# Reading an antibody interface with a CBM-cenC domain

The target is a CBM-cenC domain-containing protein from Mesorhizobium sp., possibly just one domain of it: MRAALRTVLFSRGFGPELITNGTFDTDLTGWTDSDTGTGESTWSAGAMRLVGVDASNRARRSQVKTLVSGRTYRITFDYVASSGAASIAVGTAVGSASMVSISGPLGIGFFVASQTSVTITAMTGSGGGDVTFDNITLKEQL

The starting binder is an antibody Fv: VH: EVQLVQSGAEVKKPGESLKISCKGSGYTFTDYHIHWVRQAPGQRLEWMGSIYAGDGHTAYNQKFKDRFVFSLDTSVSTAYLQISSLKAEDTAVYYCARARRGAFLYWGQGTTVTVSS VL: DIQMTQSPSSVSASVGDRVTITCSASQGDKNQLNWYQQKPGKAPKLLIYHASNLQSGVPSRFSGSGSGTDFTLTISSLQPEDFATYYCQYFTESSSTFGGGTKLEIK

Predicted structure:
């Protein structure tokens, strides 16, 4: 146990990719359209483009993953904002950030899964935005 | 380095079937789509459709949805194109490709199919 | 469906010449167009992506321009190895349409 812990601290790795279709090279399949009001989530030039106006008019795309409660996971993504902002929210339902909210432009965040069923939502902020996401990853930290 | 290696040339008669393979290496096969592109002799490239290696979902160009079937064996990082009830007009080179941001960056070497009586 | 018109269908040129090839899409307002080179018996090779971005490893004599529906591939100083057929490709989500091709012959 202690030798294994020391090895992990110096050679810490990650598990396999858990996101379905996170490169967007062909389409948005696997990402459920959960737009509200006039929000628009589309595939654009090999990326996910989210255009939202306000809190009632959000662009949102989500997928549900089966994770292991109590384990730590990392999300990474590429982020370009023409205007406003968007985030990756991780929680118990679409739009929930109960486990983490990762605002652009940092493009990296960690969370501990609080339950087995976990919803990953890319969505525009309450002030709106025109934001492109690409290369979304989710991996277990080993 | 990313490579797509296709099965060898086929000579067939009308009414027969064939299955072309495309083996991906140098990347995580299940993270990407495989696209199929046809080129008949002296003709333009034609996009036939795609399959996502992660879950098997497909999109077909309407022209190719009847006799053309995409499939996978992810245990050997391989995509397949199956053509049934071959016709002379199926004579072509068939390519597999992997896209990056909507552009076909990686191509197989092509499989030449000749259908003649 | 988006139709692609590529012209000319063929061109003869000498080493050192400037060559221009065009593609027009029947509709569209985005830079979702790519250019490929194909030599006889070989798979296509990506030259330009998203209208104007030079793919890594492609010589700088190749350039792309245009937006919306009208796009141009330019070879600034033709070399002997540029003898090939050139294709444009317009793409949308889960769909692609290729132009008819331009055969470039070296005089």
């Amino acid at each position: 146990m202690r030798a294994a812990l020391r090895t992990v601290l110096f050679s810490r790795g990650f598990g396999p990719e858990l996101i379905t279709n996170g490169t967007f090279d062909t389409d948005l399949t696997g990402w459920t359209d959960s737009d509200t009001g006039t929000g628009e989530s589309t595939w654009s030039a090999g990326a996910m483009r989210l255009v939202g106006v306000d809190a009632s008019n959000r662009a949102r795309r989500s997928q549900v993953k089966t994770l292991v409660s109590g384990r730590t996971y990392r999300i990474t993504f590429d982020y370009v904002a023409s205007s406003g902002a968007a985030s990756i929210a991780v929680g118990t339902a679409v739009g929930s950030a109960s486990m983490v909210s990762i605002s652009g432009p940092l493009g990296i965040g960690f969370f501990v899964a609080s339950q087995t069923s976990v919803t990953i939502t890319a969505m525009t902020g309450s002030g709106g935005g025109d934001v492109t996401f690409d290369n979304i990853t989710l991996k277990e930290q080993l | 380095e990313v490579q797509l290696v296709q099965s060898g040339a086929e000579v067939k008669k009308p009414g027969e079937s064939l299955k072309i393979s495309c083996k991906g290496s140098g990347y995580t096969f299940t993270d990407y789509h495989i696209h199929w592109v046809r080129q008949a002799p002296g003709q333009r490239l034609e996009w036939m459709g795609s399959i996502y290696a992660g879950d098997g979902h497909t999109a077909y160009n309407q022209k190719f949805k009847d006799r053309f079937v995409f499939s996978l064996d992810t245990s050997v990082s391989t995509a397949y194109l199956q053509i049934s009830s071959l016709k002379a007009e199926d004579t072509a080179v068939y390519y597999c490709a992997r896209a990056r941001r909507g552009a076909f960056l990686y191509w197989g070497q092509g499989t030449t199919v000749t259908v003649s009586s | 469906d988006i139709q692609m018109t590529q012209s000319p269908s063929s061109v003869s040129a000498s080493v050192g010449d400037r060559v221009t090839i065009t593609c027009s899409a029947s509709q569209g307002d985005k830079n979702q167009l790519n250019w490929y080179q194909q030599k006889p018996g070989k798979a296509p090779k990506l030259l330009i992506y998203h209208a104007s971005n030079l793919q890594s490893g492609v010589p700088s004599r190749f350039s792309g321009s245009g937006s919306g529906t009208d796009f141009t591939l330019t070879i600034s100083s033709l070399q002997p190895e540029d003898f090939a057929t050139y294709y444009c490709q317009y793409f949308t989500e889960s769909s692609s349409t290729f132009g008819g091709g331009t055969k470039l012959e070296i005089k």

The site combines loop residues E17, T20, N21, T23, D25 to T29, A45 and G46 with strand residues W43, R49 and D134. Binder residues carry H: for the heavy chain or L: for the light chain, and target residues have no prefix. Numbering is sequential along each chain and follows no antibody scheme.

All structures and outcomes here are computed, and none has been measured. Each design is built from and compared with the reference, the best design so far, which at first is the starting Fv.

## Design 1

What does L:F91→W do in CDR-L3?

It is strongly disfavored by the calculation. L:F91 rests against W43 and A45, whereas tryptophan keeps W43 and trades A45 for T26. H:A99 gains contact with D25, but hydrogen bonds from L:Q32, L:E93 and L:S94 to the target backbone disappear. The larger ring probably shifts the light-chain loops out of alignment.

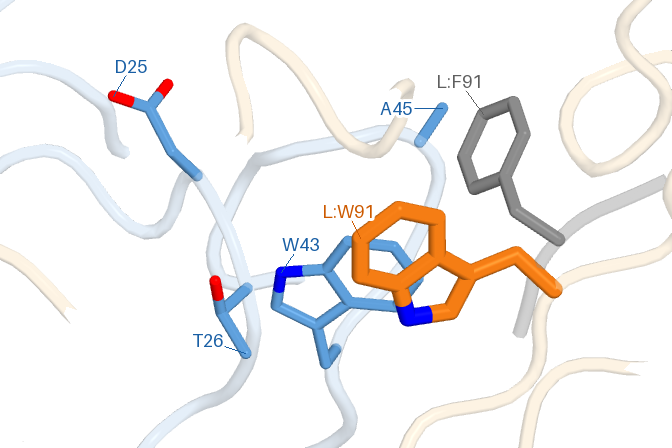
L:F91→W beside D25, T26, W43 and A45, with the old side chain gray, the new one orange and target residues blue. In every panel, a dashed line is a polar contact in that particular model; the text goes by what most predictions agree on, which may be fewer bonds.

## Design 2

How does H:Y32→F/H:A99→P fare, in CDR-H1 and CDR-H3?

It comes out far behind in the prediction. Both original residues only graze the target, H:Y32 at T23 and D25, H:A99 at D25 and T26, yet the variant cannot be placed reliably. Phenylalanine removes a hydroxyl, while proline removes a backbone NH and constrains the loop. Either could be responsible.

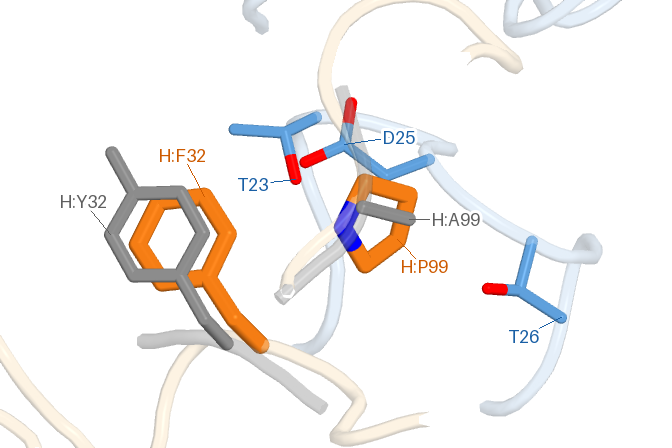
H:Y32→F/H:A99→P with T23, D25 and T26.

## Design 3

What follows from H:R100→H in CDR-H3?

The replacement is predicted to be beneficial and becomes part of the reference. Arginine's salt bridge to D25 goes, histidine makes no lasting target contact, and the backbone of H:R101 also releases D25. In exchange, H:Y32 settles against D25, and the backbones of H:D31 and H:H33 hydrogen-bond to T23 and D25, respectively. Removing the long side chain may let CDR-H1 approach more closely, outweighing the lost charge pair.

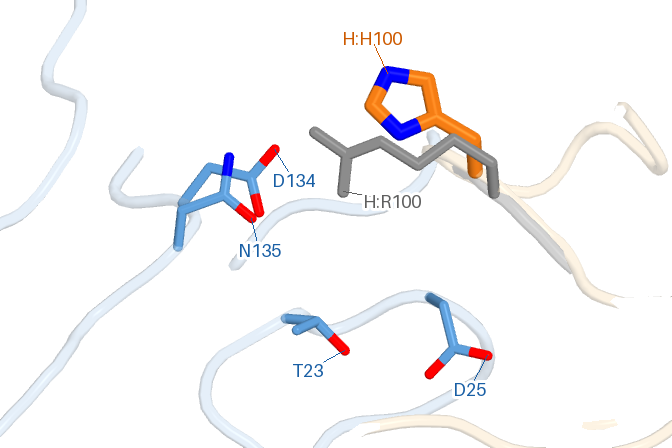
H:R100→H with T23, D25, D134 and N135.

## Design 4

Where does H:Y52→L/H:R101→L/L:Q32→F/L:E93→N stand against the reference?

The calculation disfavors it heavily, and no dependable binding arrangement emerges. In the reference, H:Y52, L:Q32 and L:E93 hydrogen-bond to the backbones of N21, A45 and L28, respectively, while H:R101 pairs with D134. Leucine and phenylalanine side chains cannot supply such polar links, and asparagine is shorter than glutamate. The loss cannot be assigned to any one replacement.

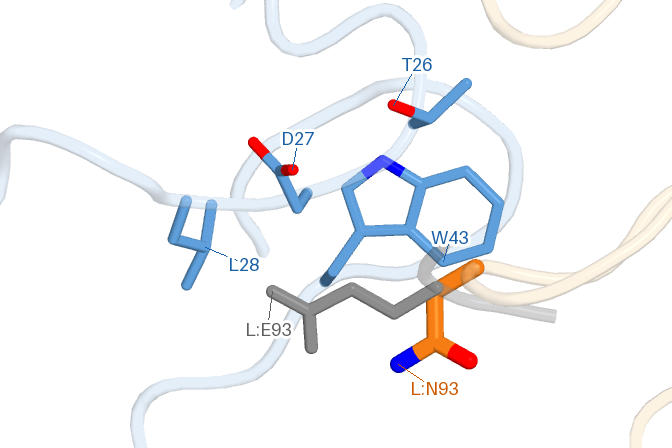
L:E93→N with T26, D27, L28 and W43.

## Design 5

What is the effect of H:D31→Y/H:H33→L/L:F91→L/L:S94→G?

This set is predicted to be severely deleterious, leaving the Fv's position uncertain. In the reference, H:H33 hydrogen-bonds to D25, T26 and D27, L:S94 to T26 and D27, and the H:D31 backbone to T23. L:F91 lies against W43 and A45. Stripping polar side chains from around the D25 to D27 loop is a plausible cause, though no replacement is isolated here.

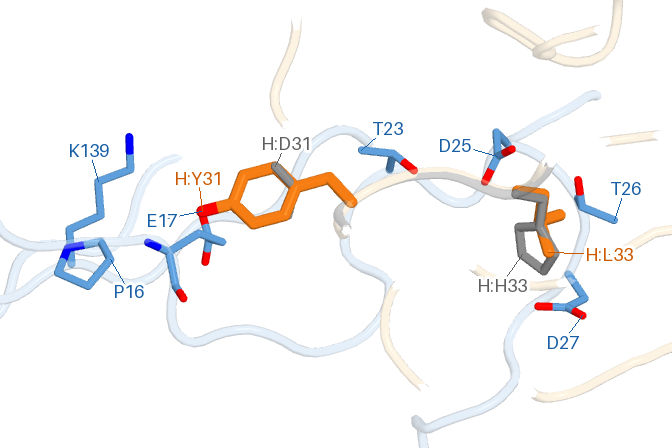
H:D31→Y/H:H33→L, laid onto the earlier design's pose, with P16, E17, T23, D25, T26, D27 and K139.

## Design 6

How does L:T92→V in CDR-L3 compare?

It comes out behind in the prediction. Valine has nearly the shape of threonine, with a methyl in place of the hydroxyl, and both merely brush W43. The target contacts do not explain the drop.

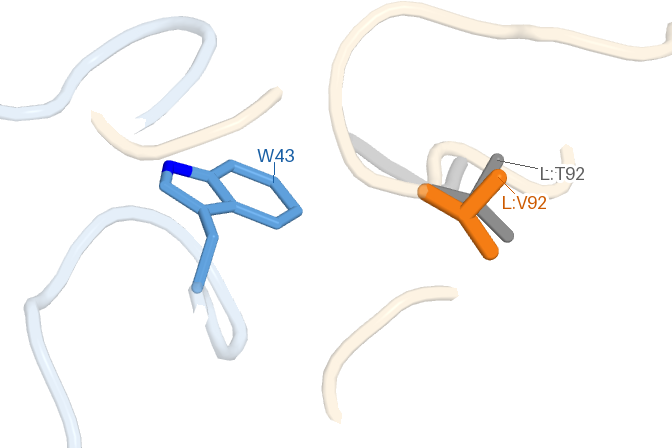
L:T92→V beside W43.

## Design 7

What happens with H:H57→N in CDR-H2?

The replacement is disfavored by the calculation. In the reference, histidine touches T29 and hydrogen-bonds to D27. Asparagine keeps the T29 contact but loses the bond. Although also polar, it may lack the reach or geometry to meet D27.

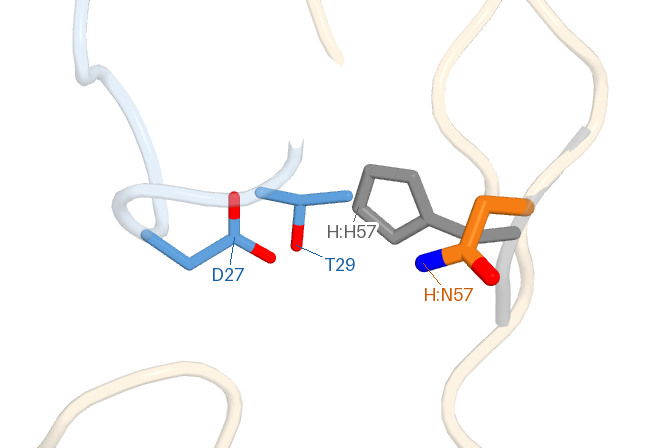
H:H57→N with D27 and T29.

## Design 8

What does the prediction make of H:H100→Y/L:T92→S?

The pair comes out behind. Tyrosine only skims D25, and serine adds a faint touch on T26 to the one on W43. The H:R101 backbone regains D25, L:Q32 meets W43 and L:F91 meets T26, but the CDR-H1 contacts gained in design 3 are lost. That exchange may be costly, though the share of each replacement is unknown.

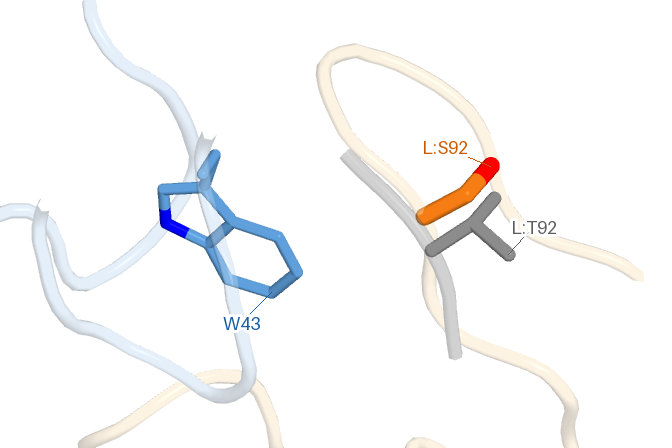
L:T92→S beside W43.

## Design 9

How does H:A99→M/L:F91→K, in the two CDR3 loops, turn out?

The calculation favors it, and both replacements enter the reference. Methionine extends alanine's contact with D25 to T26. Lysine gives up phenylalanine's contact with A45, but lies along T26 and W43 and hydrogen-bonds to the T26 backbone. Its hydrocarbon stem and amine tip seem suited to this mixed surface, although neither replacement can take sole credit.

The H:R101 backbone regains D25, and L:E93 nestles against L28. The CDR-H1 contacts from design 3 vanish here too, so losing them is not decisive in itself.

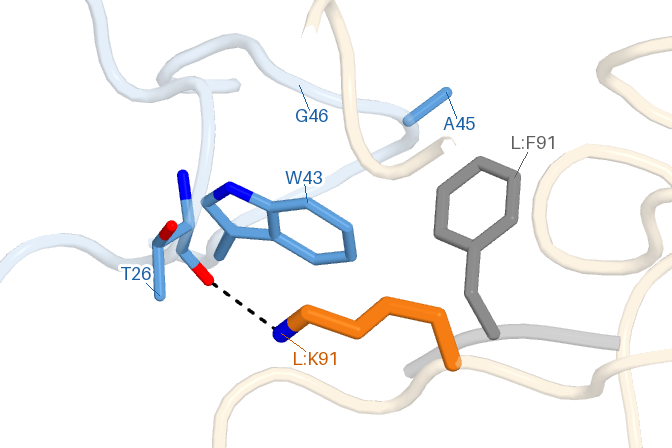
L:F91→K with T26, W43, A45 and G46.

## Design 10

What does H:G102→R do in CDR-H3?

It is predicted to be strongly deleterious. Glycine forms a backbone-to-backbone hydrogen bond with D25, whereas the arginine variant finds no convincing placement. A positive charge might seem to suit an acidic neighbor, but this close approach probably leaves little room for a side chain, or needs a backbone shape that glycine adopts easily.

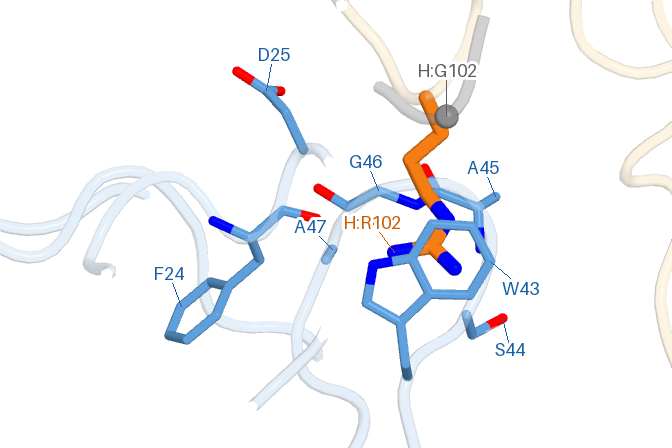
H:G102→R, laid onto the earlier design's pose, with F24, D25, W43, S44, A45, G46 and A47.

## Design 11

How is H:H35→E/H:R101→M/H:G102→V/L:T92→V judged?

It falls far behind in the prediction, with no trustworthy model of the complex. H:H35 had hydrogen-bonded to T26, H:R101 had engaged D25 and D134, H:G102 had bonded to D25, and L:T92 had grazed W43. The set adds negative charge and removes positive charge near an acidic site. It also repeats design 6's replacement and again displaces the glycine, so several causes are possible.

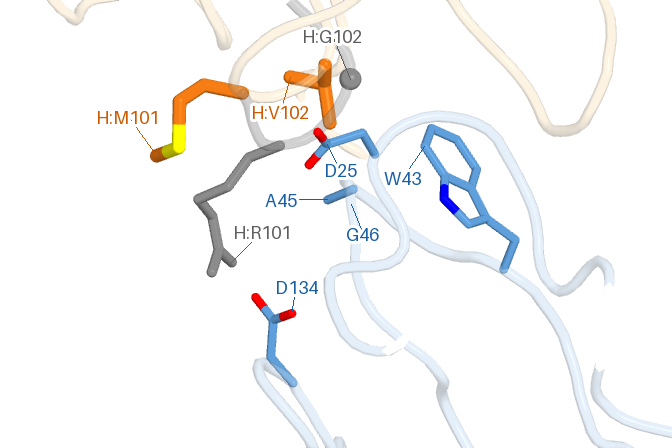
H:R101→M/H:G102→V with D25, W43, A45, G46 and D134.

## Design 12

What comes of H:M99→Y in CDR-H3?

The calculation disfavors it by a wide margin. Methionine fits against D25 and T26, while with tyrosine the binding arrangement is unresolved. Since alanine and methionine are both accommodated, the space may accept a small or flexible side chain more readily than a broad, rigid ring.

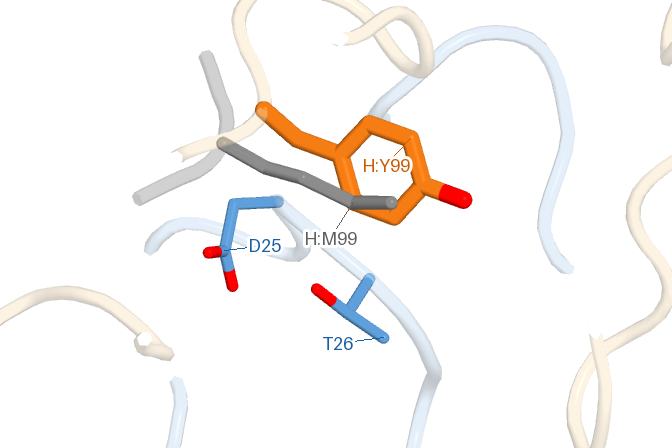
H:M99→Y with D25 and T26.

## Design 13

Where does H:D31→L/H:H100→Y/L:D29→N/L:N31→D land?

It comes out ahead in the prediction, and all four replacements are carried forward. In CDR-H1, H:L31 touches E17 as the aspartate did, possibly relieving repulsion between acids. H:Y100 grazes D25 much as histidine did. In CDR-L1, L:29 has no persistent target contact before or after, and L:31 loses its contact with A45.

No new contact accounts for the gain, and no replacement is isolated. H:H100→Y also appears in design 8, so its own effect remains open.

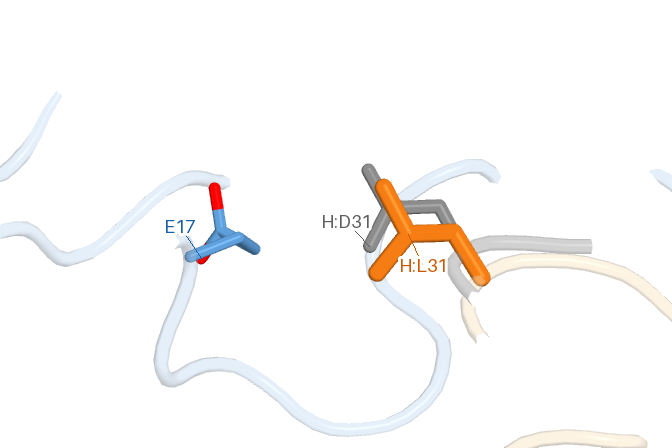
H:D31→L beside E17.

## Design 14

What is the result of H:M99→N/H:R101→L in CDR-H3?

The pair is predicted to be highly deleterious, and the Fv can no longer be positioned with confidence. Asparagine puts a short polar group where methionine covered D25 and T26. H:R101 had bonded to D25 through its backbone, which leucine could in principle also do, but its positive charge near this acidic patch is gone. Either change may matter.

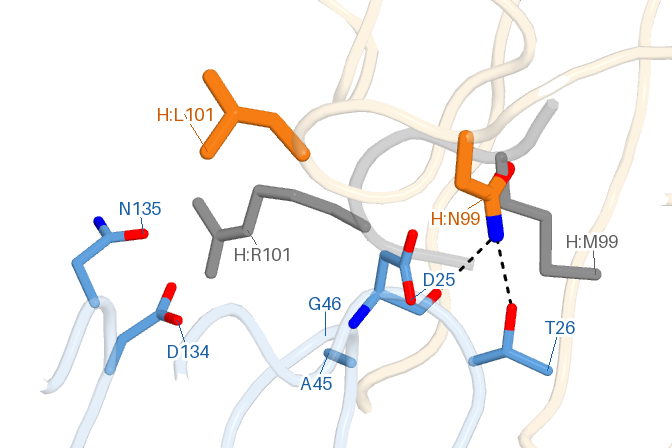
H:M99→N/H:R101→L with D25, T26, A45, G46, D134 and N135.

## Design 15

How does L:K91→L in CDR-L3 perform?

It is sharply disfavored by the calculation and yields no credible placement. Lysine lies against T26 and W43 and hydrogen-bonds to the T26 backbone. Leucine offers neither that polar tip nor the flat ring of the original phenylalanine, which suggests that hydrophobicity alone is insufficient here.

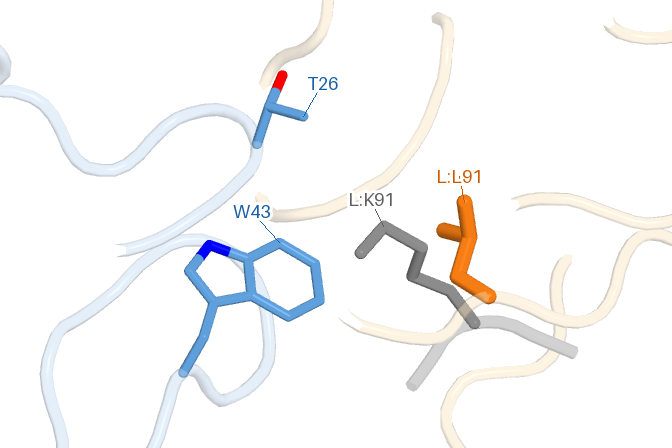
L:K91→L with T26 and W43.

## The overall best design

Design 13 comes out far ahead of the start in the prediction, with a confidently modelled interface. It carries H:D31→L/H:A99→M/H:R100→Y/L:D29→N/L:N31→D/L:F91→K.

Its sequence is: VH: EVQLVQSGAEVKKPGESLKISCKGSGYTFTLYHIHWVRQAPGQRLEWMGSIYAGDGHTAYNQKFKDRFVFSLDTSVSTAYLQISSLKAEDTAVYYCARMYRGAFLYWGQGTTVTVSS VL: DIQMTQSPSSVSASVGDRVTITCSASQGNKDQLNWYQQKPGKAPKLLIYHASNLQSGVPSRFSGSGSGTDFTLTISSLQPEDFATYYCQYKTESSSTFGGGTKLEIK

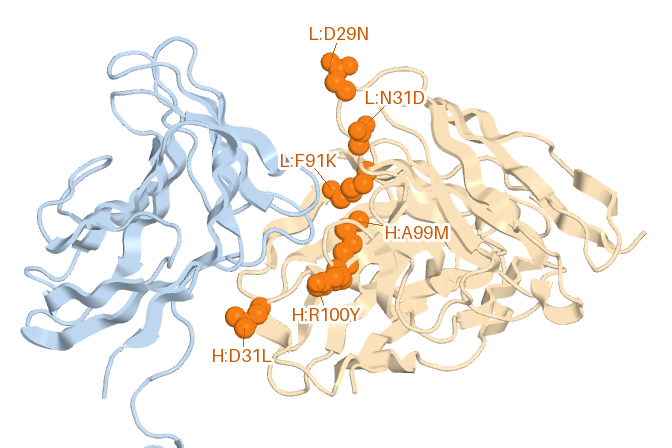
The whole final complex, with the target pale blue, the binder pale orange and side chains that differ from the start as orange spheres.

## What this target wants

The predictions favor a close fit around D25 and T26. H:H33 and H:H35 supply polar rings against T26, while the backbones of H:R101 and H:G102 hold D25. The preferred pairing is flexible methionine at H:99 with lysine at L:91, which reaches both W43 and the T26 backbone.

Around this center, the favored design keeps aromatic H:Y52 against T20 and N21, H:H57 against T29, and polar L:E93 beside D27, L28 and W43. L:Q32 and L:H50 cover A45, and nonpolar H:L31 faces E17. A salt bridge from H:100 to D25 is dispensable. L:K30 remains near the like-charged R49, with untested consequences.

The predictions argue against arginine in place of H:G102, tyrosine at H:99, tryptophan or leucine at L:91, asparagine at H:57 and valine at L:92. Sets that strip out several polar contacts also fare poorly, as does every set replacing H:R101, although that arginine is never tested alone.